A lone cysteine sits in a loop of this target, a pathogenicity island protein from Staphylococcus, with several acidic side chains nearby. An 87-residue helical minibinder is modelled against that surface. Every structure and outcome here is a computed prediction, and none has been tested in the lab.

Target sequence: MSDKYVQIMPAPNNLYAIYEDEGEEIESRIVMFALSEDGDITMLDMDKNGWLDEAITACNFKRVEYR

Starting binder: GPAAAARRRRVMRRIRAILRKMKAGVLFRAGPVSPDYRRLLEQLERYLEQLIAIAERDLARRPDDYLEHKLAKYQSDLAWARRKLAQ

Here is the predicted structure of the unmutated complex.
């Protein structure tokens, strides 16, 4: 559902998505919450090139951390 | 286009459902991969292959930088699933 959202809002600046890569944890800041047409709320992070991706759809997503 | 995006969204919904089941199973147990978890990985591999094929076909017809970014992420996920299946 990463292609279409009916509403977005900024996330708190201390929320991070944690992924696993080859036994290491990688973090990425969650920048937005998004509401899909289906009524689901999800979290978007931004890569270094500015692309927004839904964190929980990555196979290596582990958890969200509050910092 | 809109129709292509809709097809990709439908496959993505199936992938999300699989990922939710797999992550619940991982939190439950840290031991060897169960037969049920392996079955979910095989389903994930098949749906990721479908998603990649759709994206590649759409890119061949019309360049799209956003879709190229998504394709790279799908390919990374497929590689992950295949590594887990090889364990």
């Amino acid at each position: 559902m990463s292609d279409k959202y009916v509403q977005i809002m900024p996330a708190p600046n201390n929320l991070y998505a944690i992924y696993e890569d080859e036994g290491e944890e990688i973090e990425s800041r969650i920048v937005m919450f998004a509401l899909s047409e289906d009524g689901d709320i999800t979290m978007l992070d931004m890569d270094k090139n500015g692309w927004l991706d839904e964190a929980i759809t990555a196979c290596n997503f582990k958890r969200v951390e509050y910092r | 286009g809109p129709a292509a995006a809709a097809r990709r969204r439908r496959v993505m919904r199936r992938i999300r459902a699989i990922l939710r089941k797999m992550k619940a199973g991982v939190l439950f147990r840290a031991g060897p991969v169960s037969p049920d978890y392996r079955r979910l990985l095989e389903q994930l591999e098949r749906y990721l292959e479908q998603l990649i094929a759709i994206a590649e076909r759409d890119l061949a017809r019309r360049p799209d930088d956003y879709l190229e970014h998504k394709l790279a992420k799908y390919q990374s996920d497929l590689a992950w699933a295949r590594r887990k299946l090889a364990q």

At the start, the binder's Leu19, Leu44, Asp77 and Trp80 gather around the target's Cys59. Binder Arg16 pairs with target Glu54, and the early part of helix 3 lies across target Trp51 and Asp53. Each trial makes a few swaps in the best binder so far, called the parent.

Trial 1 makes the swaps Y66L and K73L in helix 3. Tyr66 hydrogen-bonds to target Asp3 and rests on Trp51, while Lys73 lies against target Asp53. The modelled interaction gets much weaker, and the binder has no reliable placement. Leucine offers neither a hydroxyl nor a positive charge, which may matter beside these acidic residues.

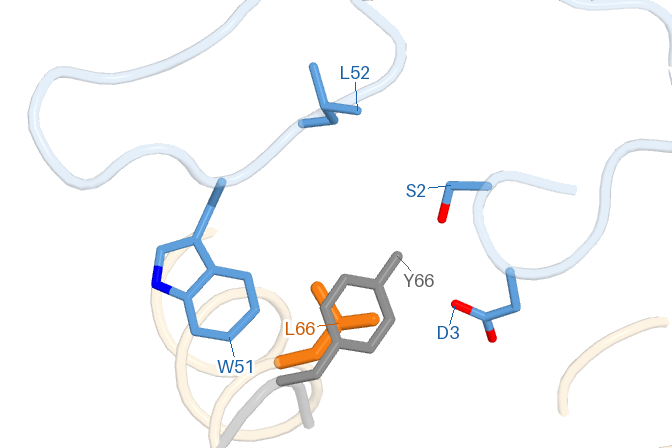
Y66L laid onto the parent's pose, with the old side chain in gray, the new one in orange, and target Ser2, Asp3, Trp51 and Leu52 in blue. Throughout, dashed lines are the polar contacts of just the one model drawn; a bond that most other predictions lack is treated as absent in the text.

Trial 2 pairs L19Y with H69K. Leu19, in helix 1, touches target Thr57 and Cys59; His69, in helix 3, sits against target Trp51 and hydrogen-bonds to Asp53. The variant is expected to be a weaker binder. Its pose is uncertain, so crowding by the tyrosine and loss of the histidine's fit are both only possibilities.

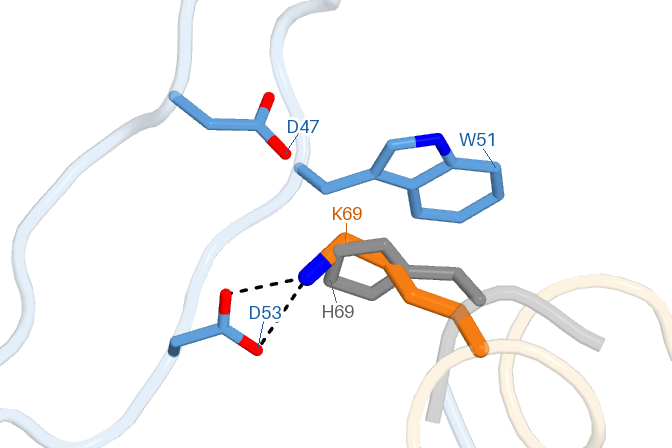
H69K beside target Asp47, Trp51 and Asp53.

In trial 3 the swaps are K23R and D77W. Lys23, in helix 1, only grazes target Ala58, Cys59 and Phe61, while Asp77, in helix 3, touches target Cys59 and hydrogen-bonds to its backbone. Together they are expected to enhance affinity, and this design becomes the parent.

Arg23 now hydrogen-bonds to the backbone of target Ile56 and Ala58, and Trp77 covers target Thr57, Ala58 and Cys59. Arginine's broad tip suits backbone carbonyls, and tryptophan removes a negative charge facing an acidic protein, so either could help. Elsewhere, binder Arg16 and Lys84 gain salt bridges to target Asp3 and Glu20 respectively, binder Leu48 reaches Cys59, and binder Met12 eases off Thr57.

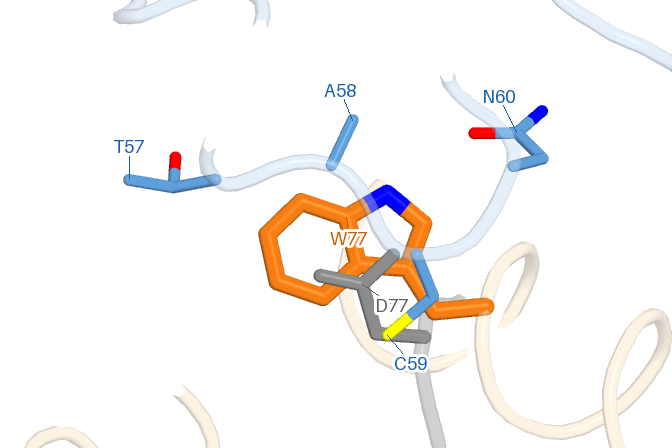
D77W with target Thr57, Ala58, Cys59 and Asn60.

Trial 4 tries H69R and W77K, replacing the histidine against target Trp51 and Asp53 and the tryptophan over the cysteine loop. This is expected to be a much weaker binder. No dependable pose emerges, which suggests that added positive charge cannot stand in for the fit of these rings, even on an acidic target.

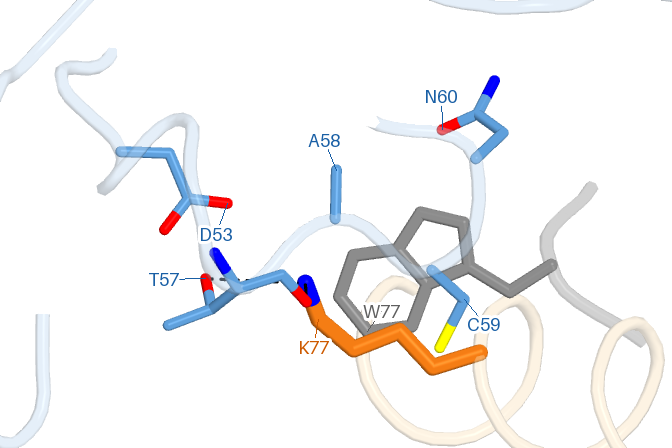
W77K near target Asp53 and the stretch from Thr57 to Asn60.

Trial 5 combines S34D, in a binder loop with no lasting target contact, and W80R, in helix 3, where the tryptophan leans on target Glu20, Cys59 and Asn60. Predicted affinity drops sharply, and the binder's position is unresolved. Losing the broad ring is the likelier cause, although the new aspartate could contribute.

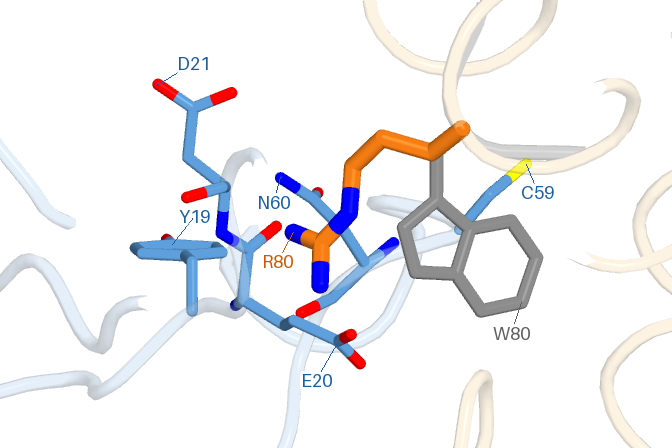
W80R laid onto the parent's pose, near target Glu20, Cys59 and Asn60.

Trial 6 brings in H69I and W77M, again changing the residue at target Trp51 and Asp53 and the one over the cysteine loop. The modelled interaction becomes far weaker, with no trustworthy pose. Isoleucine cannot reproduce the histidine's hydrogen bond, so hydrophobic contact alone may be insufficient here.

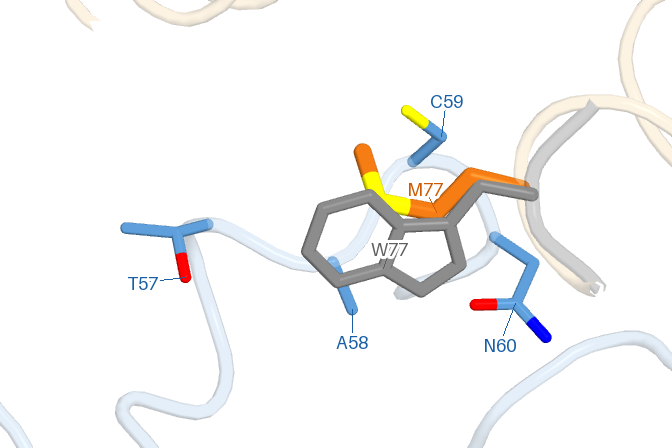
W77M overlaid on the parent's pose, with target Thr57 through Asn60.

Trial 7 makes R16K and R23Y in helix 1. Arg16 forms salt bridges with target Asp3 and Glu54 and touches Thr57; Arg23 bonds to the target backbone at Ile56 and Ala58. The swaps are expected to reduce affinity greatly. Tyr23 keeps those backbone bonds, while Lys16 retains only the Thr57 contact. The lost salt bridges are a plausible cause: lysine has arginine's charge but less reach.

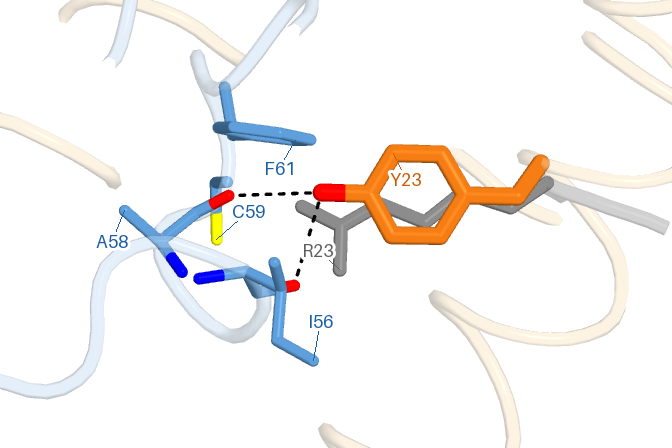
R23Y among target Ile56, Ala58, Cys59 and Phe61.

Trial 8 changes neighbouring tryptophans with W77Y and W80R. Both touch target Cys59, with Trp77 extending to Thr57 and Ala58, and Trp80 to Glu20 and Asn60. A much weaker binder is predicted. The pose shifts: Tyr77 keeps Ala58 and Cys59, Arg80 forms a salt bridge with Glu20, and binder Leu44 and Leu48 leave the cysteine. New contacts, including binder Arg13 with target Asp38, apparently cannot make up for the looser packing.

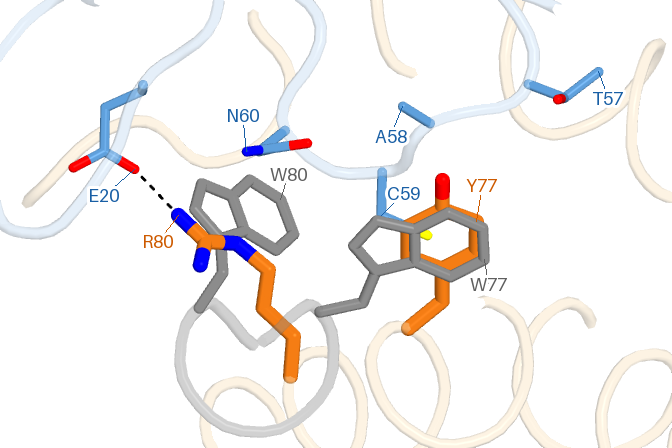
W77Y and W80R with target Glu20 and Thr57 through Asn60.

Trial 9 joins W77M, over the cysteine loop, to K84Y, which replaces the helix 3 lysine paired with target Glu20. The modelled interaction weakens greatly and yields no settled pose. Giving up both the large ring and the salt bridge may be responsible.

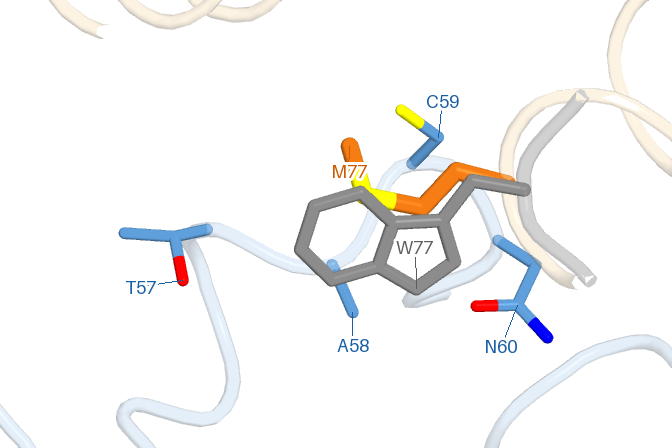
W77M placed on the parent's pose beside target Thr57, Ala58, Cys59 and Asn60.

Trial 10 makes M12L and L44I. Met12, in helix 1, just brushes target Thr57, and Leu44, in helix 2, rests against target Cys59. The result is expected to be a stronger binder and becomes the parent. Leu12 has no persistent target contact, and Ile44 hardly reaches the cysteine. Binder Trp77 trades its contact with target Thr57 for a hydrogen bond to Asn60, and binder Arg16 loses target Asp3. These contacts do not clearly explain the gain.

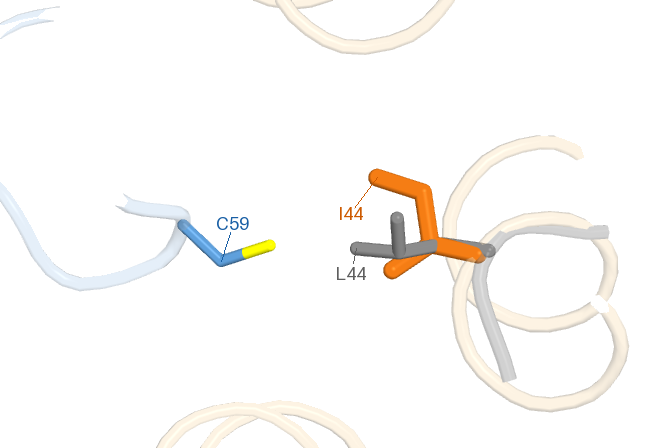
L44I next to target Cys59.

Trial 11 introduces Y37R, Y47H and W77N. The tyrosines, in helix 2, make no regular contact with the target, while Trp77 lies on target Ala58 and Cys59 and bonds to Asn60. The combination is expected to reduce affinity sharply. Asn77 touches Cys59 and hydrogen-bonds to the target backbone there and at Thr57. That looks reasonable, so the cost may lie in the lost ring or in changes within the binder.

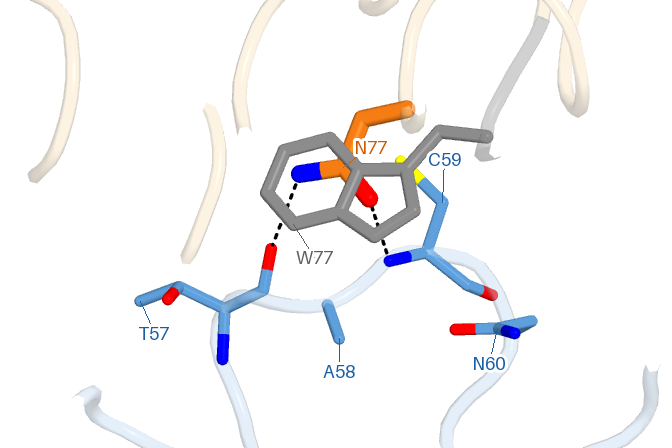
W77N with target Thr57, Ala58, Cys59 and Asn60.

Trial 12 applies Y37R, away from the target, and W77N, at the cysteine loop, leaving Tyr47 alone. Again the modelled interaction is much weaker than the parent's. Asn77 still touches target Cys59 and bonds to its backbone. The drop evidently does not require Y47H, but the other two swaps cannot be told apart.

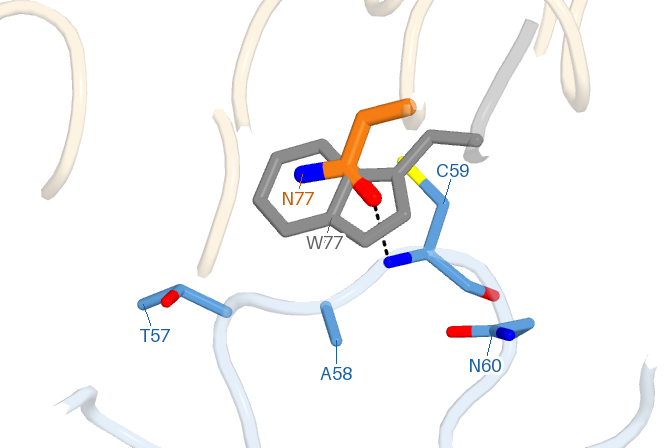
W77N facing target Thr57 through Asn60.

Trial 13 tests K70H and R83K in helix 3. Lys70 forms a salt bridge with target Asp53, and Arg83 skims target Glu20, Glu22 and Gly23. This variant is expected to bind far more weakly. His70 and Lys83 hydrogen-bond to the target backbone at Met1 and Glu22 respectively, probably a poor exchange for the charge pair that a mostly neutral histidine gives up.

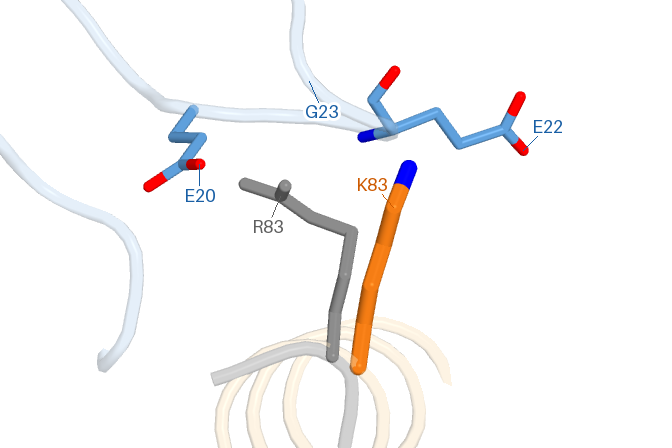
R83K near target Glu20, Glu22 and Gly23.

Trial 14 combines R23P and W77Y. Arg23 bonds to the backbone of target Ile56 and Ala58, and Trp77 meets target Ala58, Cys59 and Asn60. Predicted affinity falls steeply, and no convincing pose is found. Proline cannot donate arginine's hydrogen bonds and may distort helix 1, though the tyrosine could share the blame.

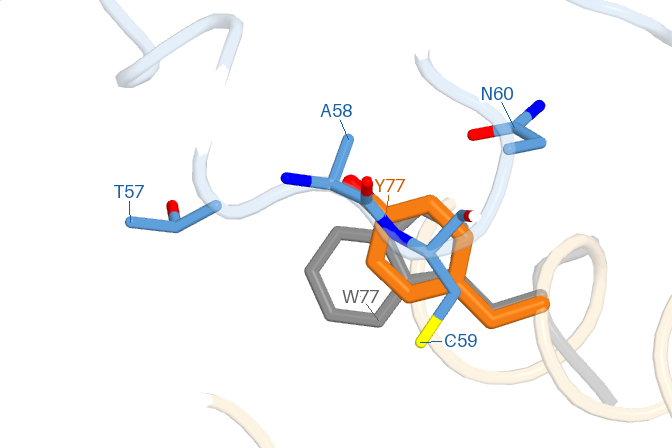
W77Y laid onto the parent's pose, with target Thr57 through Asn60.

Trial 15 makes I44L, R57E and W77N. In helix 2, Ile44 scarcely meets target Cys59 and Arg57 has no stable target contact; Trp77 sits on the cysteine loop. The modelled interaction gets stronger, and all three swaps pass into the new parent.

In a shifted pose, the restored Leu44 presses on Cys59, as does Asn77, which also hydrogen-bonds to the backbone of target Thr57 and Cys59. Binder Arg16 regains target Asp3, while binder Lys73 leaves Asp53 and binder Trp80 and Lys84 leave Glu20. An amide can both donate and accept hydrogen bonds, which may suit exposed backbone. Asparagine's success in this company casts suspicion on Y37R in trials 11 and 12, but does not show which swap brings the gain.

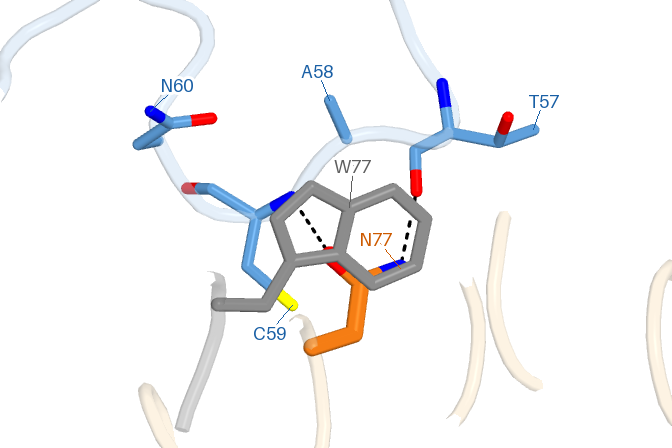
W77N alongside target Thr57, Ala58, Cys59 and Asn60.

Trial 16 pairs R23I with L48Y. Arg23 bonds to the target backbone and lies against target Ile56 and Phe61, while Leu48, in helix 2, lightly touches Cys59. The pair is expected to reduce affinity greatly, leaving the pose in doubt. Isoleucine's side chain cannot form hydrogen bonds, and the tyrosine may crowd the space near the cysteine.

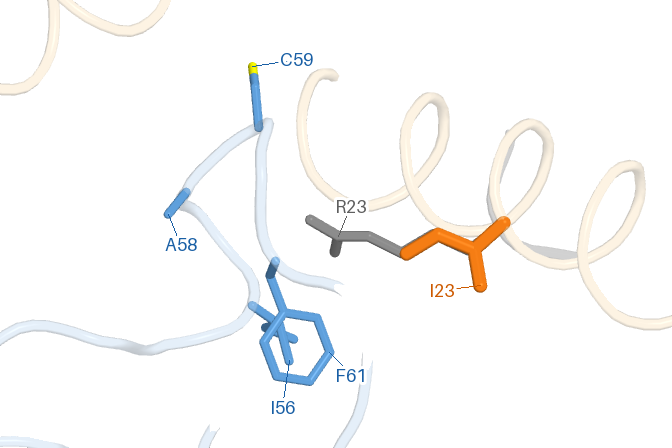
R23I overlaid on the parent's pose, with target Ile56, Ala58, Cys59 and Phe61.

Trial 17 makes R16S, H69E and N77L. The old residues engage, respectively, target Asp3, Glu54 and Thr57; target Trp51 and Asp53; and the target backbone at Thr57 and Cys59. A far weaker binder is expected. It adopts a different pose, with Ser16 bonded to target Arg29, Glu69 lacking a steady partner, and Leu77 against target Tyr5, Ile8 and Met32. Removing a positive charge and adding a negative one plausibly disfavors the original acidic site.

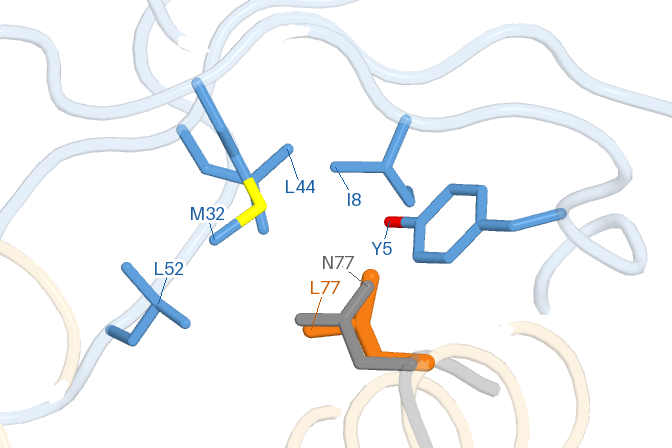
N77L with the parent laid onto the new pose, near target Tyr5, Ile8, Met32, Leu44 and Leu52.

The best design overall comes from trial 15. It differs from the start by M12L, K23R, R57E and D77N, has a confidently modelled interface, and is expected to be a much stronger binder than the starting design.

Final binder: GPAAAARRRRVLRRIRAILRKMRAGVLFRAGPVSPDYRRLLEQLERYLEQLIAIAEEDLARRPDDYLEHKLAKYQSNLAWARRKLAQ

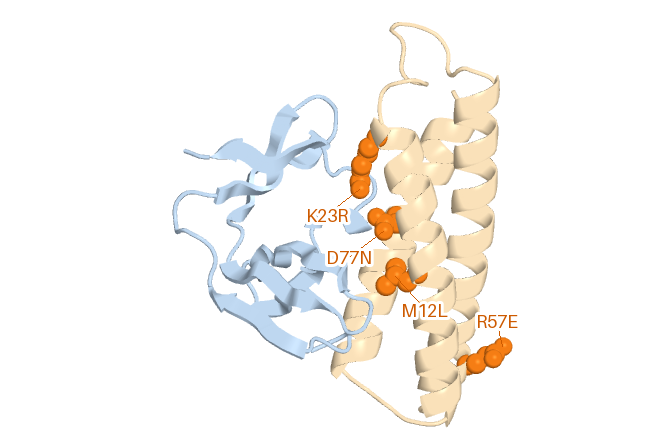
The whole final complex, with the target in pale blue, the binder in pale orange, and side chains that differ from the start as orange spheres.

The predictions favor a binder that surrounds target Cys59 with hydrophobic side chains, here Leu19, Leu44 and Trp80, and hydrogen-bonds to the nearby backbone through Arg23 and Asn77. Position 77 depends on context, since tryptophan also appears in improved designs and asparagine appears in poorer ones too. Around this center, they favor binder arginines at 13 for target Asp38 and at 16 for Asp3 and Glu54, a lysine at 70 for Asp53, and polar rings, Tyr66 and His69, against target Trp51.

Because the swaps come in groups, the cautions apply to combinations. The predictions disfavor those that remove the binder's salt bridges at 16 or 70, replace His69 or Trp80, put a side chain unable to hydrogen-bond at 23, or include Y37R. Positive charge appears useful where it reaches a specific partner, and is a poor substitute for a ring that already fits.